# Design review: an antibody Fv against a rhodanese domain-containing protein

The target is a rhodanese domain-containing protein from Coprobacillaceae.

Target sequence: MLFGKKDIIKSKEINEAYKEFEEDTSIILLCVDEQVTFDECHPVGAQCFPLRIIEDEAKKMLDKDLKYYVYALRKGTSYTAAKKLVKLGYDAYDLGSSIPFRGPEEGFHKKNRKKRKK

Starting Fv, with heavy chain (HC) and light chain (LC) each numbered sequentially: VH: EVQLVESGGGLVQPGGSLRLSCAASGFTFSNISMNWVRQAPGKGLEWVGEINNKKRGYTTHYAESVKGRFTISRDDSKNSLYLQMNSLKTEDTAVYYCARSRHLIFGKSWAYYLEDPWGQGTTVTVSS VL: DIVMTQTPLSLSVTPGQPASISCKSSQSLQASLGSSGLNWVLQKPGQSPQRLIYEYNDRASGVPDRFSGSGSGTDFTLKISRVEAEDVGVYYCMQSLNGPTFGQGTKLEIK

Folding the sequences together gives this model.
Amino acid sequence: MLFGKKDIIKSKEINEAYKEFEEDTSIILLCVDEQVTFDECHPVGAQCFPLRIIEDEAKKMLDKDLKYYVYALRKGTSYTAAKKLVKLGYDAYDLGSSIPFRGPEEGFHKKNRKKRKK
Amino acid sequence: EVQLVESGGGLVQPGGSLRLSCAASGFTFSNISMNWVRQAPGKGLEWVGEINNKKRGYTTHYAESVKGRFTISRDDSKNSLYLQMNSLKTEDTAVYYCARSRHLIFGKSWAYYLEDPWGQGTTVTVSS
Amino acid sequence: DIVMTQTPLSLSVTPGQPASISCKSSQSLQASLGSSGLNWVLQKPGQSPQRLIYEYNDRASGVPDRFSGSGSGTDFTLKISRVEAEDVGVYYCMQSLNGPTFGQGTKLEIK
Repeated sequence: MLFGKKDIIKSKEINEAYKEFEEDTSIILLCVDEQVTFDECHPVGAQCFPLRIIEDEAKKMLDKDLKYYVYALRKGTSYTAAKKLVKLGYDAYDLGSSIPFRGPEEGFHKKNRKKRKK
Repeated sequence: EVQLVESGGGLVQPGGSLRLSCAASGFTFSNISMNWVRQAPGKGLEWVGEINNKKRGYTTHYAESVKGRFTISRDDSKNSLYLQMNSLKTEDTAVYYCARSRHLIFGKSWAYYLEDPWGQGTTVTVSS
Repeated sequence: DIVMTQTPLSLSVTPGQPASISCKSSQSLQASLGSSGLNWVLQKPGQSPQRLIYEYNDRASGVPDRFSGSGSGTDFTLKISRVEAEDVGVYYCMQSLNGPTFGQGTKLEIK
């Protein structure tokens, strides 16, 4: 199937998007990495929904009334996930990689970060 | 700096009515879903209800204990949240707090966690 | 209509010692992807409640790393590795998966 003009994926820079997320409860910050990657470190308030399950599980589990700010460790993963969500009728934005994120973080690595920085 | 200030509490007889207000500042109020939570004297916390933001159609959800008697509303132009309490019972005696919420993607659309800060609370006493 | 049951309802702890609070739900909180909607809230004396832990094990911004949460399904635990004087207050667990409900609270005091 060829993508039409309406399939252009909206994007936002992740740090600007995070400010909007903090101020708007209708926005979901969606990590599309696998759960193990999410558990190691993620922006505070992010929720995990792996790319692998989007086509099979999104209609069961995601509310179409919400706005989804999608990120992953890798840009390609984030883009692919946002594209799939848009094709399924969700309001999704591609934030790209989490690498440039400068906001608050949580997870297993975050809890041990001082011990590992030597 | 986020601030939430509750007001409108007081003494009221059973069967009476009272309207509480929560004045908000330090954030874009119209973007945020809001909650009422109460705490009876010497008791634990009890969620009362929520009202969603404009994008989610201002939909409301209520605890079973108040459904049909309480109405949550908001005025985004005044940065204000309201709780209209009708047919009050002695069990409604509590300190009432307002708080912001964040939705979870699993479960019902009103599954969430409550964000800090909460307000300082306003006291409602329902007594003969 | 999920009932949240906390134990103990009261703790008296020597400063520097660990503390542990249990929270049990009347129904499983486990979503298919591990999300629980389980939160921990602290109300310090004379203050409004504040969030400690969201999604059963994620610390809220500004919460010291001596606080940790764990659990799954119906059984959840809040641990304080080393209790400090500023930790006094009432701790509540809260589920937010289906009509938010709170536990009864656990009062933590310093011995």

All structures and outcomes here come from computation, and none is measured experimentally.

## Round 1

HC R102H makes computed binding go down. It exchanges a long, positive side chain in CDR-H3 for a shorter, mostly neutral ring. Neither version has a reliable placement on the target, so contacts cannot explain the loss. The starting design remains the current lead.

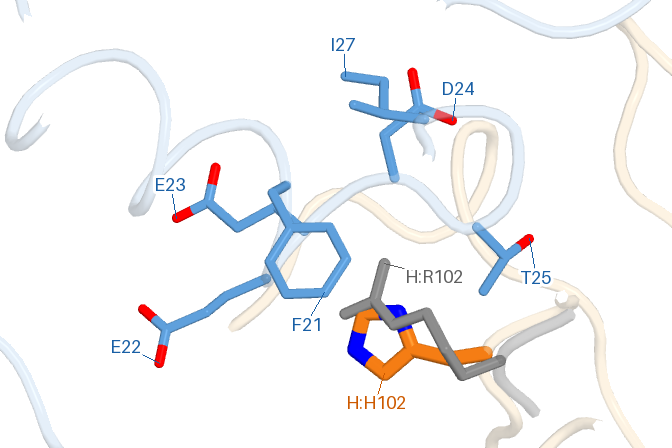
HC R102H beside target F21 to T25 and I27, with the old side chain in gray, the new one in orange and target residues in blue. Here and below, any dashes link polar atoms that lie close in one sampled model; the text goes by what most predictions agree on, which may be fewer bonds.

## Round 2

HC N31S + HC I32Y + LC L33E is inferior by the score. CDR-H1 gains an aromatic ring and CDR-L1 trades a hydrophobic residue for an acid, but the binding mode stays uncertain and no single substitution can be blamed.

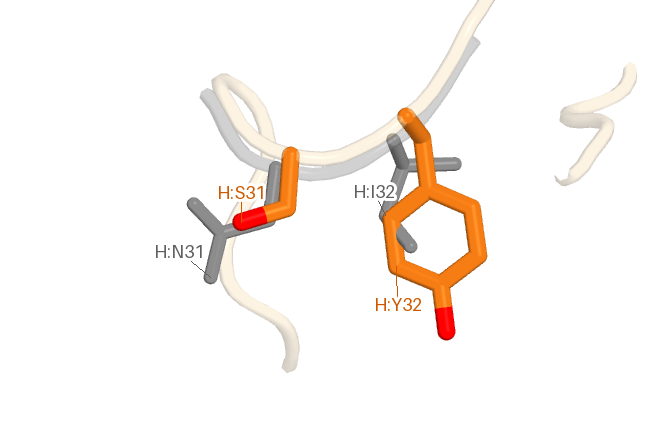
HC N31S + HC I32Y, with the old binder laid onto the new pose and no target residue near enough to draw.

## Round 3

HC R56F + LC Y54S + LC D58K leaves computed binding about level. The set removes a charge from CDR-H2, shrinks a framework residue and reverses a charge in CDR-L2. No trustworthy pose emerges, and none of it is kept.

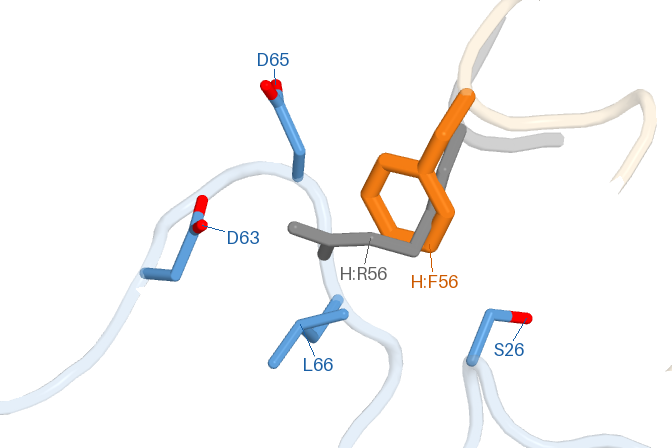
HC R56F near target S26, D63, D65 and L66.

## Round 4

HC I32Y + HC I105W is expected to reduce affinity. Isoleucines in CDR-H1 and CDR-H3 both become bulkier aromatics, but the modelled complex is too uncertain to show whether size is the problem. The starting design stays.

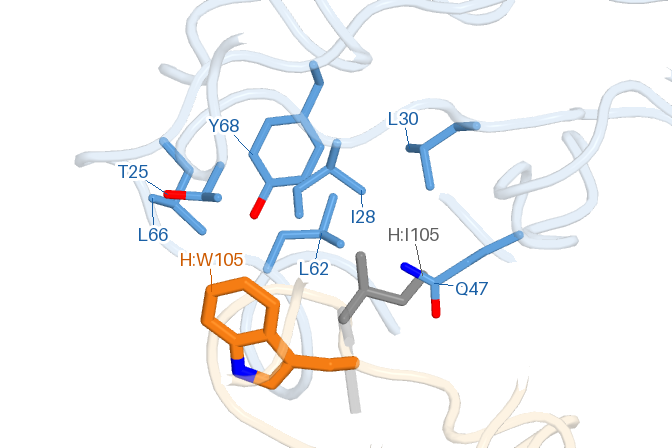
HC I105W among target I28, L30, Q47, L62, L66 and Y68.

## Round 5

With HC R102Y + HC F106Q + LC S32I, computed binding goes down. These CDR-H3 and CDR-L1 substitutions leave the pose unresolved and are dropped. Both variants lacking HC R102 lose ground, which suggests that the arginine is useful, though only round 1 isolates it.

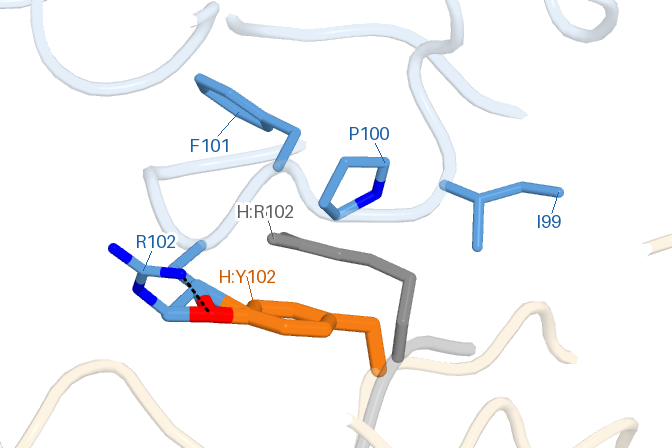
HC R102Y near the target's I99, P100, F101 and R102, with the old binder laid onto the new pose.

## Round 6

HC L104T is superior by the score and becomes the current lead. The Fv now adopts a credible pose, in which HC T104 of CDR-H3 grazes target I28 and Q47. Such light contact hardly explains the gain. Possibly the smaller, more polar threonine lets the loop settle where leucine does not.

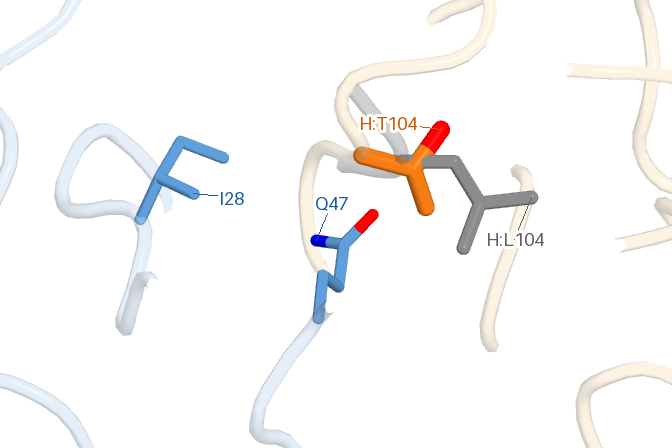
HC L104T beside target I28 and Q47.

## Round 7

HC I32L + LC S32R + LC R59Y is expected to reduce affinity and is set aside. In the current lead, HC I32 rests against target E23, D24 and T25, LC S32 lies against target M61, and LC R59 sits near the similarly charged target K110. The variant loses its defined pose. Disturbed packing at either position 32 may outweigh any relief of repulsion.

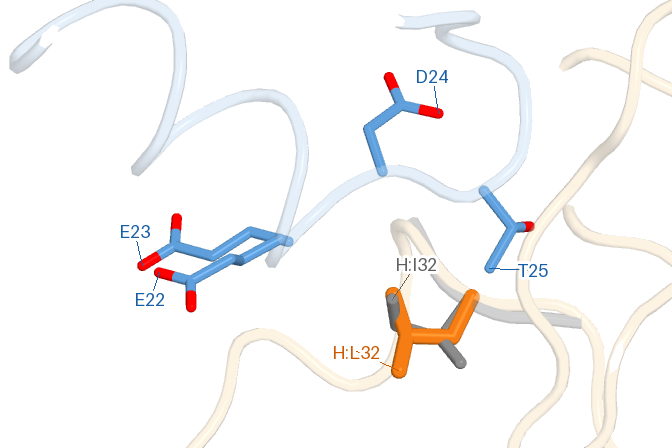
HC I32L near target E22 to T25, with the variant superposed on the earlier pose.

## Round 8

HC I32Y + HC S33E + LC E55I is far inferior by the score. In the current lead, HC S33 hydrogen-bonds to target T25 through both backbone and side chain, next to the packing of HC I32, while LC E55 only brushes target Q47. The variant cannot be placed reliably. A large ring and a new acid plausibly fit poorly beside the acidic target E23 and D24.

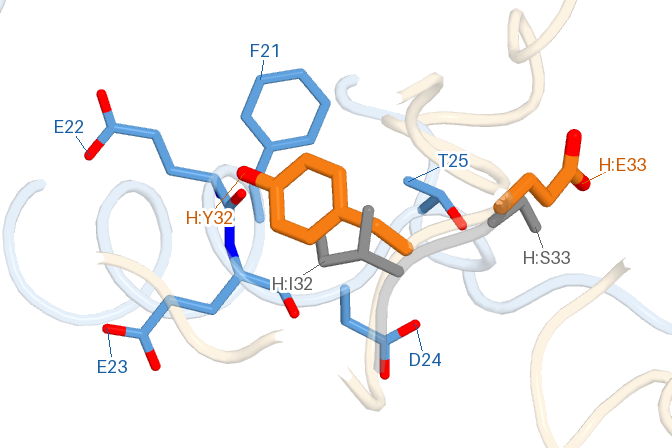
HC I32Y + HC S33E against target F21 to T25, with the variant superposed on the earlier pose.

## Round 9

HC N31S + HC I32Y + HC R56N sends computed binding sharply down. HC N31 in the current lead hydrogen-bonds to the target E23 backbone and to T25, and HC R56 forms a salt bridge with target D63. The variant has no dependable pose. Asparagine cannot preserve that charge pair, although the altered CDR-H1 could matter as much.

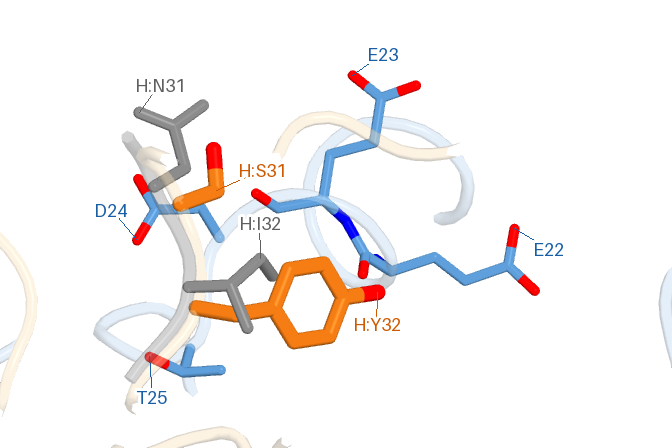
HC N31S + HC I32Y near target E22 to T25, with the variant superposed on the earlier pose.

## Round 10

HC N31S + HC N53P is inferior by the score. Besides altering the hydrogen-bonding HC N31, it replaces a CDR-H2 residue that skims target D24, T25 and S26, and the pose again becomes uncertain. Serine may be too short, or proline may distort the loop. The round 6 design remains the current lead.

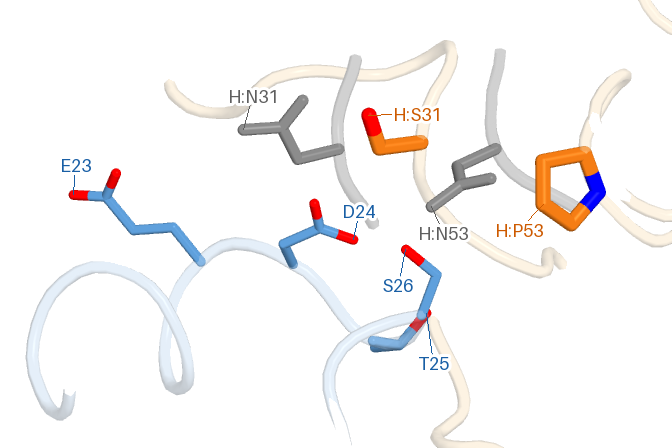
HC N31S + HC N53P beside target E23 to S26.

## Round 11

LC N57M + LC R59N is about equal by the score. In CDR-L2, M57 packs against target D39 and F108, where N57 only just reaches F108. LC N59 sheds the arginine's proximity to the positive target K110 and lightly meets E106. These apparently helpful changes bring no net gain and are not carried forward.

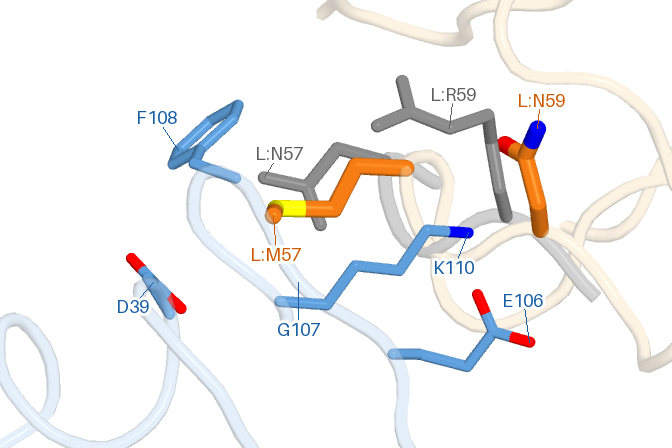
LC N57M + LC R59N with target D39, E106, G107, F108 and K110.

## Round 12

HC S33G + LC L33T is expected to leave affinity essentially unchanged. Glycine gives up the serine's hydrogen bonds to target T25, while packing at LC position 33 shifts from target P50 and I53 to F49. The HC S33 bonds therefore seem dispensable, unless the two effects cancel. The current lead stays.

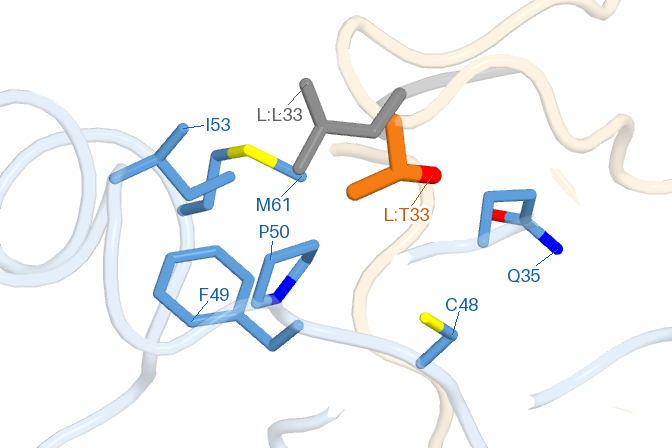
LC L33T near target F49, P50, I53 and M61.

## Round 13

HC K55Y + HC S101Q + LC Y54L is expected to reduce affinity greatly and is rejected. In the current lead, HC K55 forms a salt bridge with target D24, despite lying near target K67. HC S101 makes glancing contact with target T25, as does LC Y54 with target P43 to G45 and E106. The variant has no convincing placement, perhaps through the lost charge pair or crowding by glutamine.

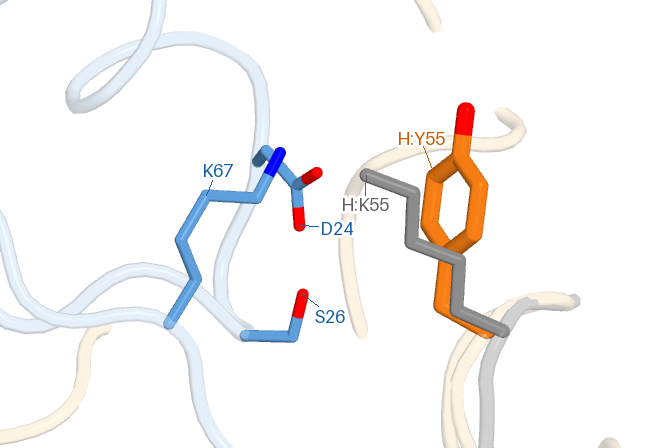
HC K55Y near target D24, S26 and K67, with the variant superposed on the earlier pose.

## Round 14

With LC A31L + LC S35N, computed binding goes up, and both substitutions join the current lead. Neither CDR-L1 position holds a steady target contact before or after. Elsewhere, HC N31 gains a hydrogen bond to target D24, HC K55 bonds to the target D65 backbone and escapes K67, and HC E115 meets target T25. HC R102 loses its bond to the target E22 backbone. The benefit appears indirect, possibly a small shift in how the Fv sits.

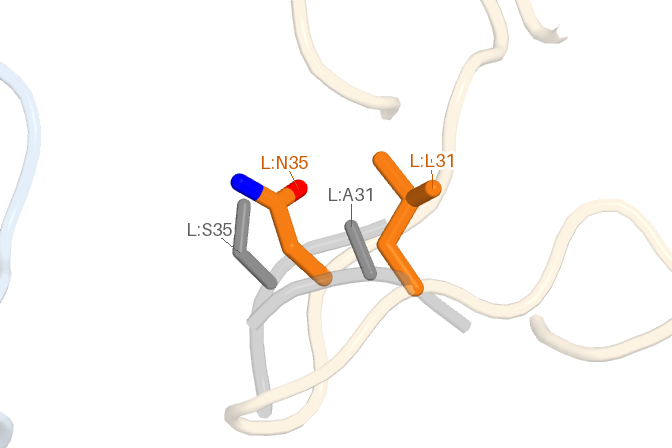
LC A31L + LC S35N, with no target residue close enough to draw.

## Round 15

HC H103Y + HC F106G + HC W110R is far superior by the score and becomes the current lead. HC Y103 keeps the histidine's backbone bond with target T25 and its packing against L66, gives up S26, and adds a bond from its backbone to target Q47. HC G106 replaces ring packing against target M61 with a backbone-to-backbone hydrogen bond. HC position 110 has no persistent contact in either form.

Elsewhere, HC R56 gains a salt bridge with target D65, HC R102 recovers its bond to target E22, and LC S61 meets target P104. Glycine may let CDR-H3 approach more closely, but the gain belongs to the three substitutions together.

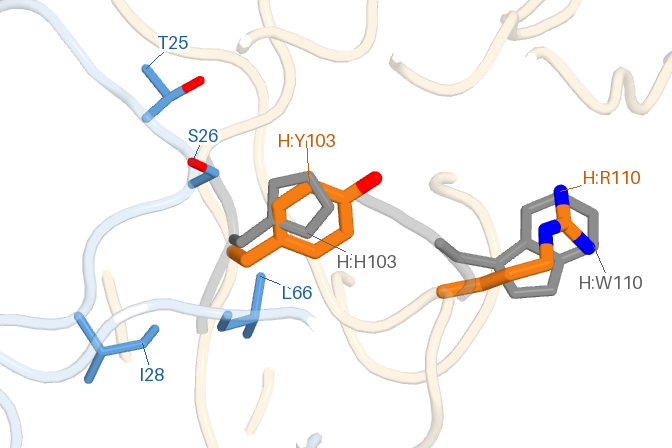
HC H103Y + HC W110R with target T25, S26, I28 and L66.

## Round 16

HC G106L drives computed binding far down and is discarded. The backbone bond with target M61 disappears, leucine finds no lasting contact in exchange, and HC R56 loses its salt bridge with target D65. This single substitution suggests that the loop needs glycine's small size or backbone freedom here.

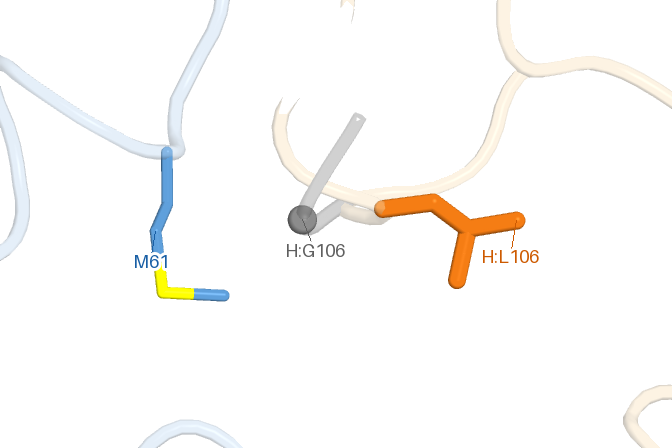
HC G106L beside target M61.

## What the target wants from a binder

The best design overall comes from round 15 and is far superior to the start by the score, with a confidently modelled interface. It carries HC H103Y + HC L104T + HC F106G + HC W110R + LC A31L + LC S35N.

Final sequence: VH: EVQLVESGGGLVQPGGSLRLSCAASGFTFSNISMNWVRQAPGKGLEWVGEINNKKRGYTTHYAESVKGRFTISRDDSKNSLYLQMNSLKTEDTAVYYCARSRYTIGGKSRAYYLEDPWGQGTTVTVSS VL: DIVMTQTPLSLSVTPGQPASISCKSSQSLQLSLGNSGLNWVLQKPGQSPQRLIYEYNDRASGVPDRFSGSGSGTDFTLKISRVEAEDVGVYYCMQSLNGPTFGQGTKLEIK

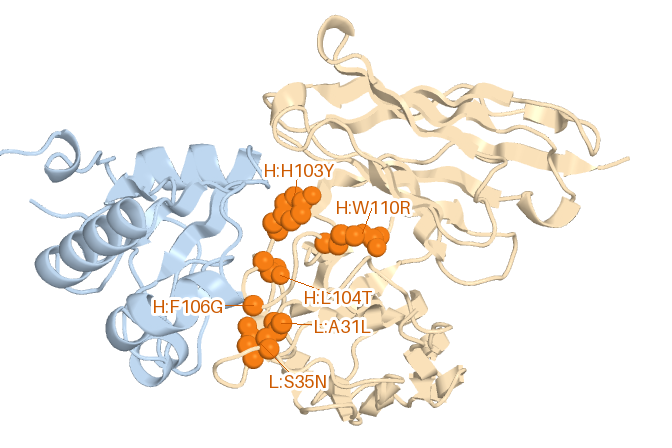
The whole final complex, with the target in pale blue, the binder in pale orange and side chains that differ from the start as orange spheres.

The predictions favor an interface centred on CDR-H3 and rich in backbone hydrogen bonds. HC R102 donates bonds to the target backbone at F21, E22 and D24. HC Y103 bonds through its backbone to target T25 and Q47 and packs against L66. Threonine is preferred to leucine at HC 104, the aliphatic HC I105 fills a mostly hydrophobic patch of target I28, L30, Q47, F49 and L62, and HC G106 pairs with the target M61 backbone.

Around that core, the models favor keeping HC N31 and I32 against target D24 and T25, and the basic HC K55 and R56 near target D63 and D65. LC L33 covers target F49 and I53, and LC Y54 meets target V44 and G45. LC positions 33, 57 and 59 appear to tolerate some change.

The clearest substitutions to avoid, by prediction, are leucine at HC 104 or 106 and histidine at HC 102. Every variant altering HC N31 or I32 also fares worse, though always alongside other substitutions.